# An antibody Fv against the Photosystem I iron-sulfur center

The target is the Photosystem I iron-sulfur center from Bacillota: MMAYEQKNNQPYTVRVYEQGCKECGYCIKVCPRNVFVQANYFNDKGYRPVQVKFPEKCIGCRRCFFACPDFSIDVKQGGKDSL

The starting Fv, numbered sequentially along each chain: VH: QVQLVQSGAEVKKPGASVKVSCKASGYTSTYYFIHWVRQAPGQGLEWMGETFAGTGAATYNEKFKGKATMTRDTSTSTAYMELSSLRSEDTAVYYCTIEILGNPESTYWGQGTLVTVSS VL: DIVMTQTPLSLSVTPGQPASISCRSSQSLYNSDDGYSLEWYLQKPGQSPKLLIYKGSNRASGVPDRFSGSGSGTDFTLKISRVEAEDVGVYYCFQTYDLPYTFGQGTKLEIK

All structures here are modeled, and every effect on binding is a prediction drawn from them.

## The CDR-H3 and CDR-L3 contacts

Trial 1 combines VH Ala57Arg and Gly102Met with VL Tyr97Gln and Asp98Tyr. VH Ala57 rests on target Phe66 and VL Tyr97 packs and hydrogen-bonds with target Arg33; the other two make glancing contacts. The variant is predicted to bind less tightly than the starting design. No reliable pose emerges, though losing the ring against Arg33 may contribute.

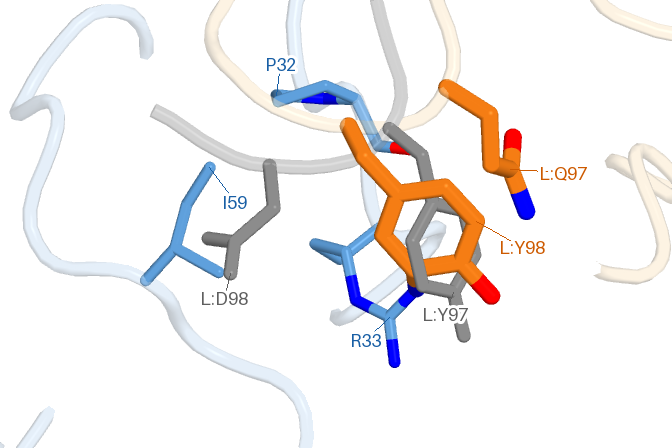
VL Tyr97Gln and Asp98Tyr near target Pro32, Arg33 and Ile59, with old side chains gray, new ones orange and target residues blue. Dashes in these pictures mark polar contacts in a single prediction; the text counts only contacts that most of the models share.

Trial 2 makes VH Tyr31Trp, Phe52Tyr and Leu101Arg, plus VL Asp98Ile. The old VH residues cover target Tyr26, Val30, Phe66 and Ala67, while VL Asp98 grazes target Arg33. Here the prediction is that binding is sharply down. The pose is uncertain, but arginine plausibly suits the nonpolar Tyr26–Val30 surface poorly.

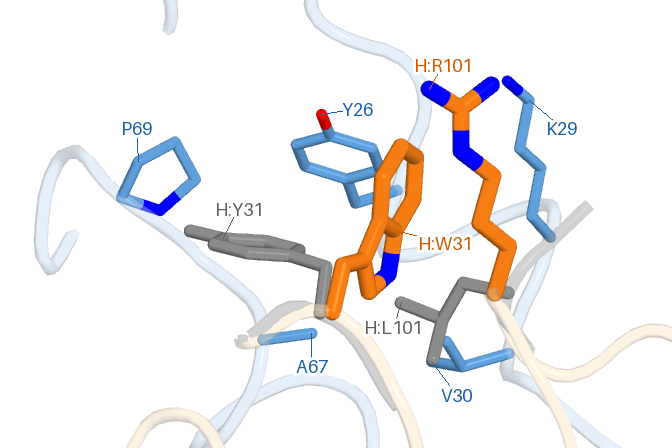
VH Tyr31Trp and Leu101Arg, overlaid on the earlier pose, near target Tyr26, Val30 and Ala67.

Trial 3 makes VH Tyr31Trp, Thr55Phe, Leu101Ile and Gly102Ala. VH Tyr31 and Leu101 lie on target Tyr26, the leucine also on Val30; VH Thr55 and Gly102 skim target Phe66 and Lys29, respectively. The change is predicted to help binding, and this becomes the working design.

VH Trp31 now also covers target Ala67 and Pro69 and hydrogen-bonds to the Ala67 backbone. VH Phe55 meets target Phe66 and Phe71, and VH Ile101 adds Ala67, although VL Asn31 loses a hydrogen bond to target Asn34. Broader nonpolar burial probably explains the gain, but no single mutation can claim it.

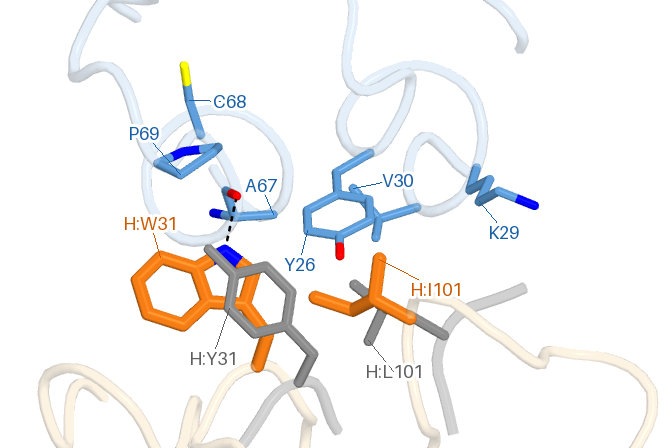
VH Tyr31Trp and Leu101Ile near target Tyr26, Val30, Ala67 and Pro69.

Trial 4 makes VH Phe52Lys and Glu99Asp with VL Tyr97Pro and Leu99Asp. VH Phe52 lies on target Phe66 and Ala67, and VH Glu99 forms a salt bridge with target Arg63. VL Tyr97 holds target Arg33, and VL Leu99 covers target Ile59 and Cys61. The modeled complex is far weaker than the working design's. It has no dependable pose; placing charges against nonpolar surfaces is one likely cost.

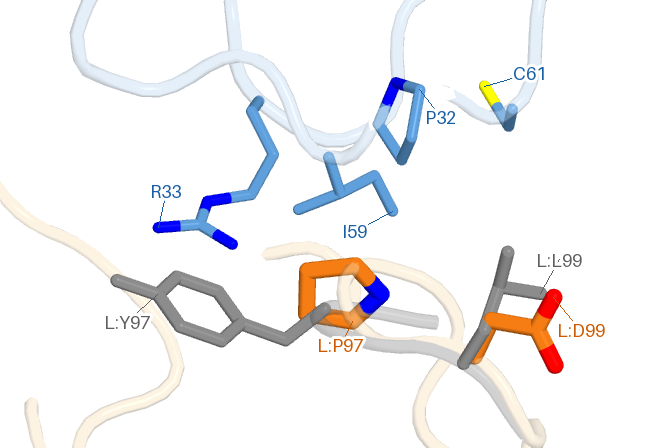
VL Tyr97Pro and Leu99Asp, overlaid on the earlier pose, near target Arg33, Ile59 and Cys61.

## The target's Pro32–Asn34 loop

Trial 5 tests VL Ser37Tyr alone. The serine hydrogen-bonds to the backbone of target Pro32. Predicted binding falls steeply, and the model cannot place the Fv with confidence. A tyrosine ring may be too large this close to the target's main chain.

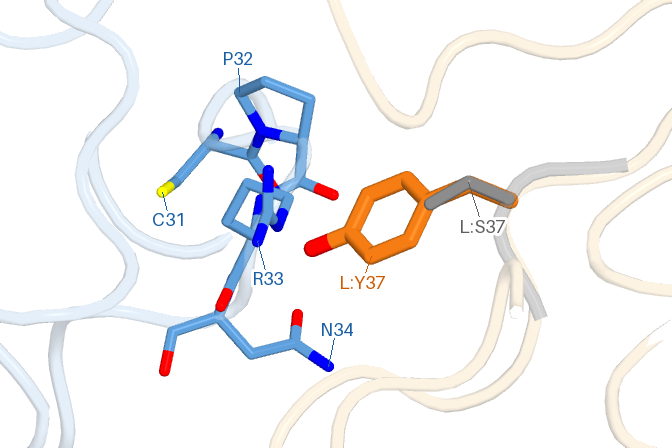
VL Ser37Tyr, overlaid on the earlier pose, near target Pro32, Arg33 and Asn34.

Trial 6 makes VH Phe52Arg with VL Ser32Leu and Tyr97Arg. The old residues contact target Phe66 and Ala67, Asn34, and Arg33, respectively. The change is expected to hurt binding badly. No trustworthy pose results, but an arginine facing target Arg33 could well be repelled.

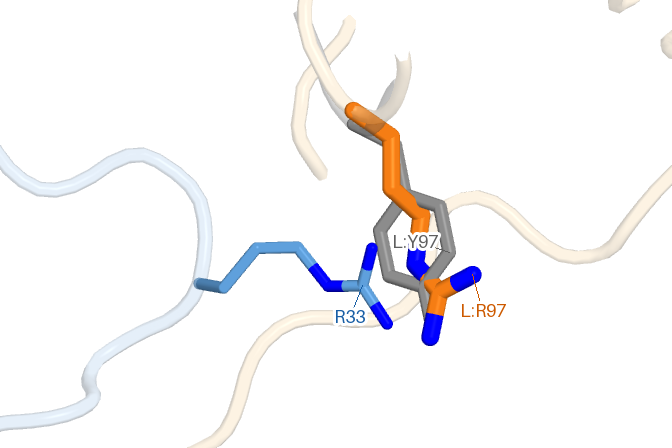
VL Tyr97Arg beside target Arg33.

Trial 7 makes VH Phe52Ile with VL Ser37Ala, Tyr97Thr and Asp98Gly, shrinking residues that touch target Phe66, Ala67, Pro32 and Arg33. The variant is predicted to bind less tightly than the working design.

The pose shifts. VH Ile52 lies on target Arg63 and Phe66, but VL Ala37 has no stable partner and VL Thr97 only brushes target Arg33 and Ile59. VH Trp31 gains target Val30 while losing Pro69 and its bond to Ala67. The smaller side chains seem to anchor the Fv less well.

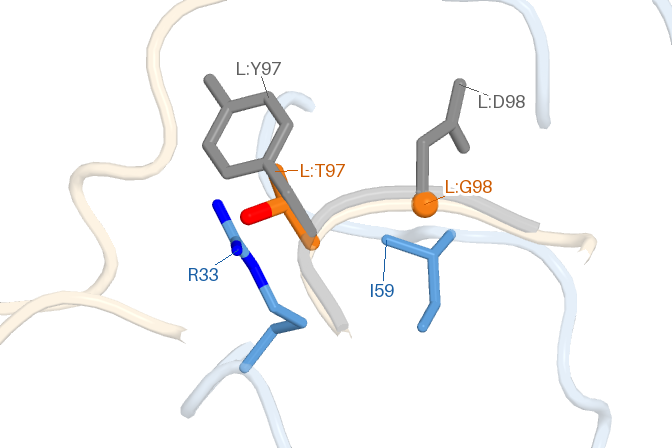
VL Tyr97Thr and Asp98Gly near target Arg33 and Ile59, with the earlier binder overlaid on the new pose.

## The surface around target Phe66 and Arg63

Trial 8 makes VH Phe33Asn, Phe55Ser and Ala57Glu with VL Asn31Asp. VH Phe33 covers target Val30 and Arg63, the other VH residues meet target Phe66, and VL Asn31 hydrogen-bonds to the target's Pro32 backbone. The computed verdict is that binding is far down. The pose is unresolved; replacing nonpolar contacts with polar groups probably removes much favorable burial.

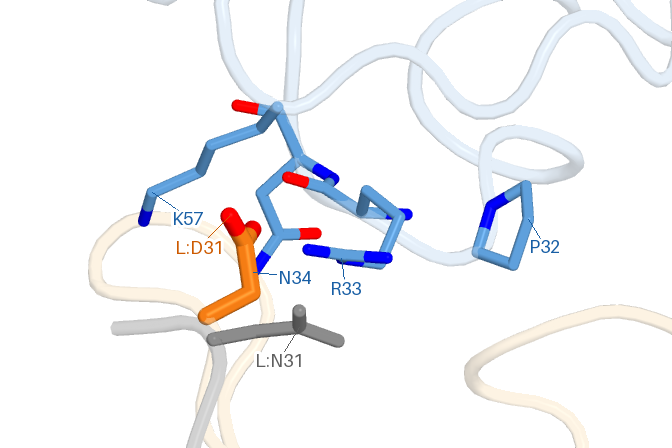
VL Asn31Asp, overlaid on the earlier pose, near target Pro32, Arg33 and Asn34.

Trial 9 makes VH Ala57Val and Ser106Glu with VL Thr96Ser. VH Ala57 sits on target Phe66, VH Ser106 has no lasting contact, and VL Thr96 grazes target Pro32. The change improves predicted binding, and all three mutations enter the working design.

The new residues keep the same partners. Elsewhere, the VH Ala102 backbone gains a hydrogen bond to target Lys29, and VL Leu99 leaves target Cys61. Valine may cover Phe66 more fully, but the contacts do not clearly explain the gain.

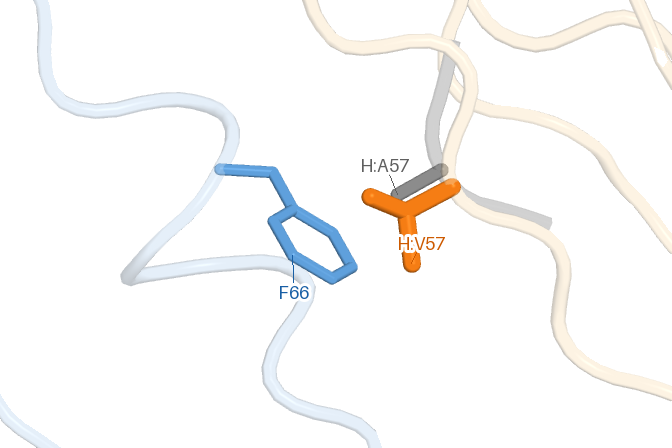
VH Ala57Val beside target Phe66.

Trial 10 makes VH Phe33Trp and Phe55Ile with VL Leu99Phe, at positions resting on target Arg63, Phe66 and Ile59, respectively. This complex is predicted to be much weaker than the working design's.

VH Trp33 adds target Phe66, which VH Ile55 still touches. VL Phe99 spreads onto target Pro32 and Arg63, with a backbone hydrogen bond to Pro32. However, VH Trp31 loses target Pro69 and its bond to Ala67, and VH Ala102 leaves target Tyr26. Extra bulk in one place may loosen the fit in another.

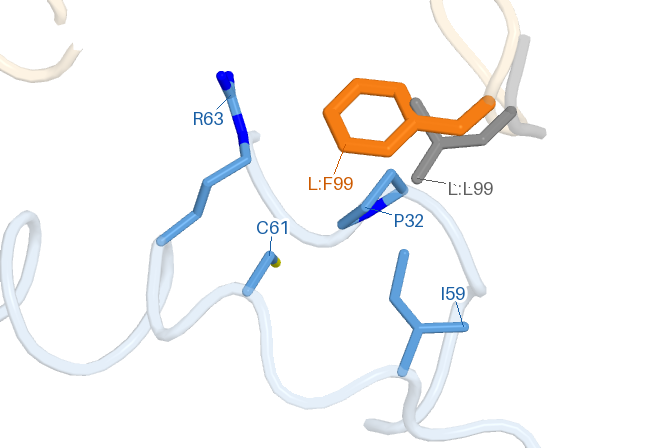
VL Leu99Phe near target Pro32, Ile59 and Arg63, with the earlier binder overlaid on the new pose.

Trial 11 makes VH Glu99Tyr and Ile101Lys with VL Ser96Asn and Asp98Tyr. VH Glu99 pairs with target Arg63, VH Ile101 covers target Tyr26, Val30 and Ala67, and the VL residues lightly touch the Pro32–Arg33 stretch. Binding is predicted to drop heavily, with no credible pose. The lost salt bridge and a lysine on a nonpolar patch are both suspects.

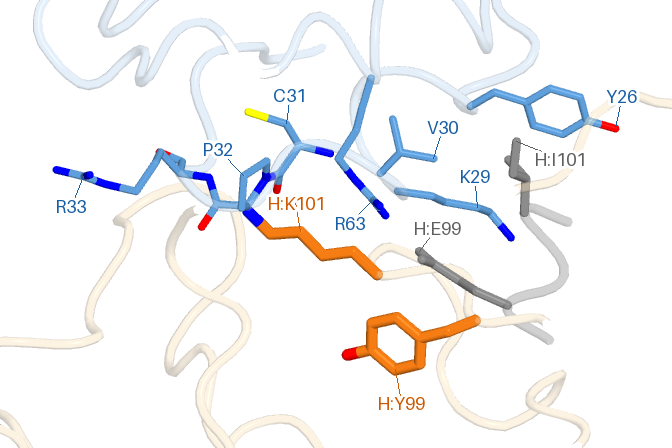
VH Ile101Lys and Glu99Tyr, overlaid on the earlier pose, near target Tyr26, Val30 and Arg63.

Trial 12 makes VH Glu50Tyr and Phe55Asp with VL Asp34Thr and Asp98Glu. VH Glu50 also pairs with target Arg63, VH Phe55 lies on target Phe66, VL Asp34 meets target Asn34, and VL Asp98 skims target Arg33 and Ile59. The change greatly harms modeled binding. The pose is unreliable, but giving up both a salt bridge and an aromatic contact is probably costly.

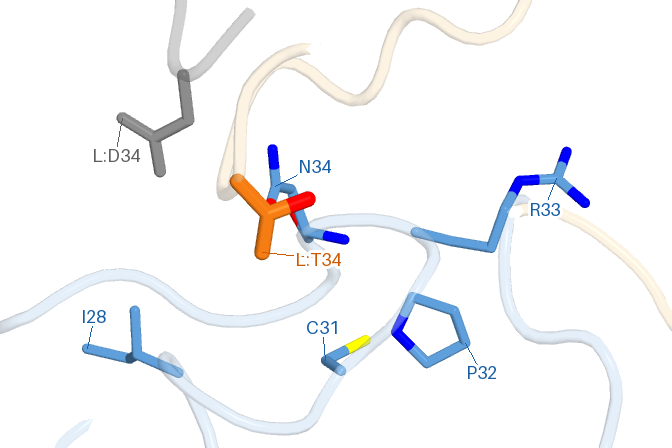
VL Asp34Thr, overlaid on the earlier pose, near target Pro32, Arg33 and Asn34.

Trial 13 makes VH Glu99Ile with VL Ser37Asp, Ser96Trp and Tyr97Leu. VH Glu99 binds target Arg63, both serines adjoin target Pro32, and VL Tyr97 holds target Arg33. The variant is expected to bind far less tightly than the working design. No pose is convincing; lost charge pairing and crowding near Pro32 could each matter.

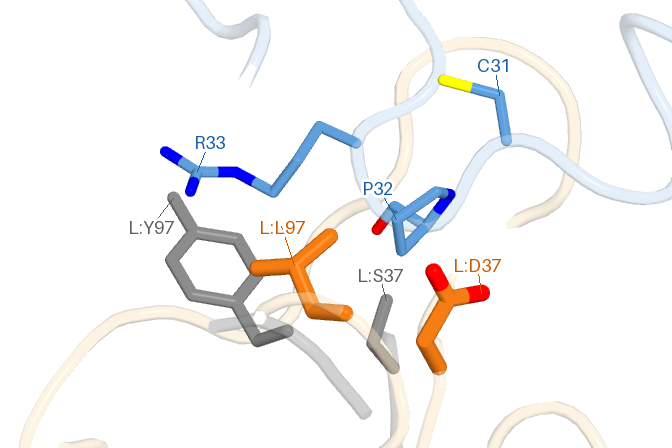
VL Tyr97Leu and Ser37Asp, overlaid on the earlier pose, near target Pro32 and Arg33.

Trial 14 makes VH Trp31Tyr, Phe52Tyr, Phe55Thr and Ile101Leu, restoring the starting residue at all but position 52. The outgoing side chains cover target Tyr26, Val30, Phe66, Ala67 and Pro69. The prediction puts binding well down.

The Fv docks differently: VH Tyr31 moves to target Ile59 and Arg63, VH Tyr52 to Ile59, and VH Thr55 and Leu101 make only faint contacts. The replaced residues apparently help, as a group, to fix the orientation.

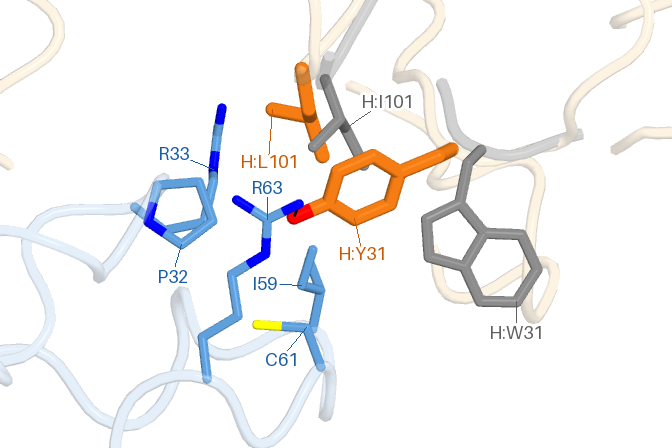
VH Trp31Tyr and Ile101Leu near target Arg33, Ile59 and Arg63, with the earlier binder overlaid on the new pose.

Trial 15 makes VH Phe33Asp, Glu50Ala and Val57Phe with VL Ser37Ile. VH Phe33 and Glu50 engage target Arg63, VH Val57 touches target Phe66, and VL Ser37 bonds to target Pro32. The change is predicted to weaken binding severely and yields no secure pose. A relocated acid may not replace the existing salt bridge, though the bulkier substitutions could also be responsible.

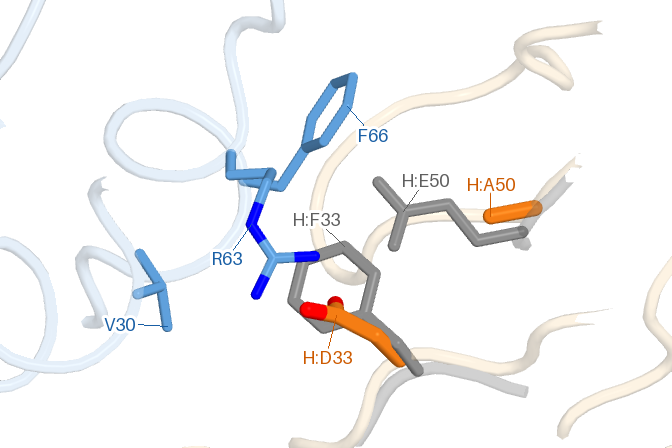
VH Phe33Asp and Glu50Ala, overlaid on the earlier pose, near target Val30, Arg63 and Phe66.

## The VL residues beside target Pro32

Trial 16 tests VL Ser37Asn alone, again replacing the hydroxyl that bonds to the target's Pro32 backbone. The modeled complex is far weaker than the working design's, and its pose is uncertain. Asparagine can donate hydrogen bonds, so this result, like that for tyrosine, suggests a limit on size.

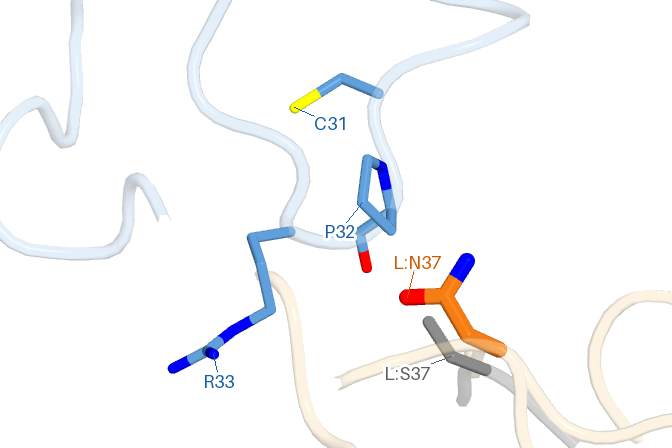
VL Ser37Asn, overlaid on the earlier pose, near target Cys31, Pro32 and Arg33.

Trial 17 tests VL Tyr101Thr alone. The tyrosine lightly touches target Pro32 and Arg63. Here predicted binding is up, and the mutation joins the working design.

VL Thr101 has no persistent target contact. VL Asn31 and Ser32 gain hydrogen bonds to target Asn34, while VL Ser37 loses its bond to Pro32. Removing the ring may let CDR-L1 settle against Asn34. The Ser37 bond itself thus appears dispensable.

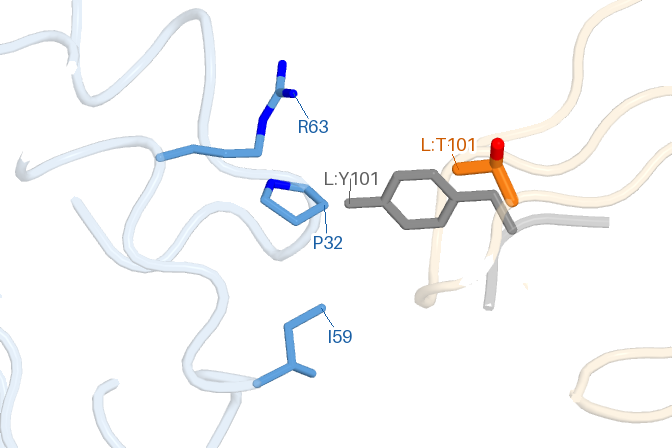
VL Tyr101Thr near target Pro32, Ile59 and Arg63.

Trial 18 makes VH Glu99Tyr and Ala102Leu with VL Asn31Arg and Ser96Phe. VH Glu99 pairs with target Arg63, and VH Ala102 contacts target Tyr26 and Lys29. VL Asn31 hydrogen-bonds to target Pro32 and Asn34, and VL Ser96 grazes Pro32. The change is computed to hurt binding greatly. No firm pose is found; all four side chains grow, so crowding may compound the lost polar contacts.

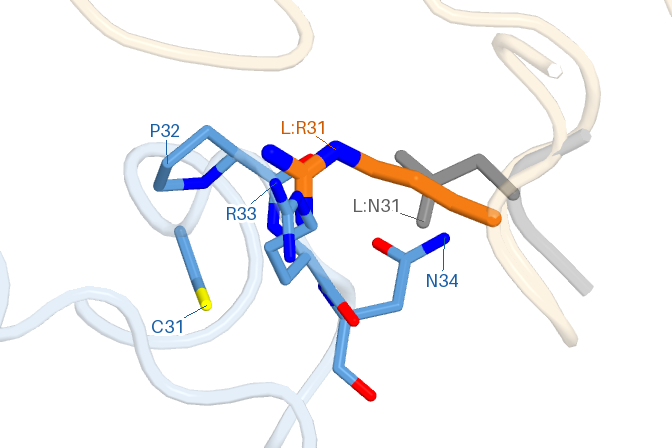
VL Asn31Arg, overlaid on the earlier pose, near target Pro32, Arg33 and Asn34.

## The whole interface

The best design is that of trial 17, with a confidently modeled interface and predicted binding far stronger than at the start. It carries VH Tyr31Trp, Thr55Phe, Ala57Val, Leu101Ile, Gly102Ala and Ser106Glu, with VL Thr96Ser and Tyr101Thr.

Its sequence is: VH: QVQLVQSGAEVKKPGASVKVSCKASGYTSTWYFIHWVRQAPGQGLEWMGETFAGFGVATYNEKFKGKATMTRDTSTSTAYMELSSLRSEDTAVYYCTIEIIANPEETYWGQGTLVTVSS VL: DIVMTQTPLSLSVTPGQPASISCRSSQSLYNSDDGYSLEWYLQKPGQSPKLLIYKGSNRASGVPDRFSGSGSGTDFTLKISRVEAEDVGVYYCFQSYDLPTTFGQGTKLEIK

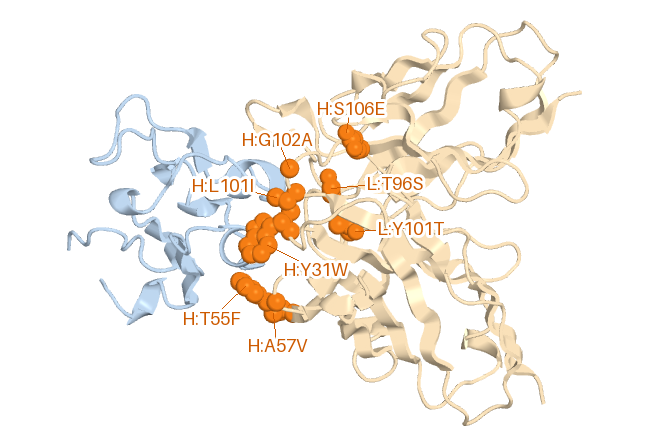
The final complex, with the target pale blue, the binder pale orange and side chains that differ from the start as orange spheres.

The predictions favor nonpolar coverage of target Tyr26, Val30, Phe66, Ala67, Pro69 and Phe71, supplied by aromatic VH Trp31, Phe52 and Phe55 and branched VH Val57 and Ile101. At target Arg63 they favor the acids VH Glu50 and Glu99, with VH Phe33 against its side chain. Most of these preferences rest on grouped mutations, so individual contributions remain uncertain.

Along the target's Pro32–Asn34 loop, the models favor compact hydrogen-bonding residues at VL 31, 32 and 34. VL Tyr97 lies against target Arg33, VL Asp98 forms a salt bridge with it, and VL Leu99 covers target Ile59. Single mutations give the clearest advice: keep VL 37 small, and prefer threonine to tyrosine at VL 101.

The predictions argue against charges on the nonpolar patches, removing the acids at target Arg63, basic residues facing target Arg33, and added bulk beside target Pro32.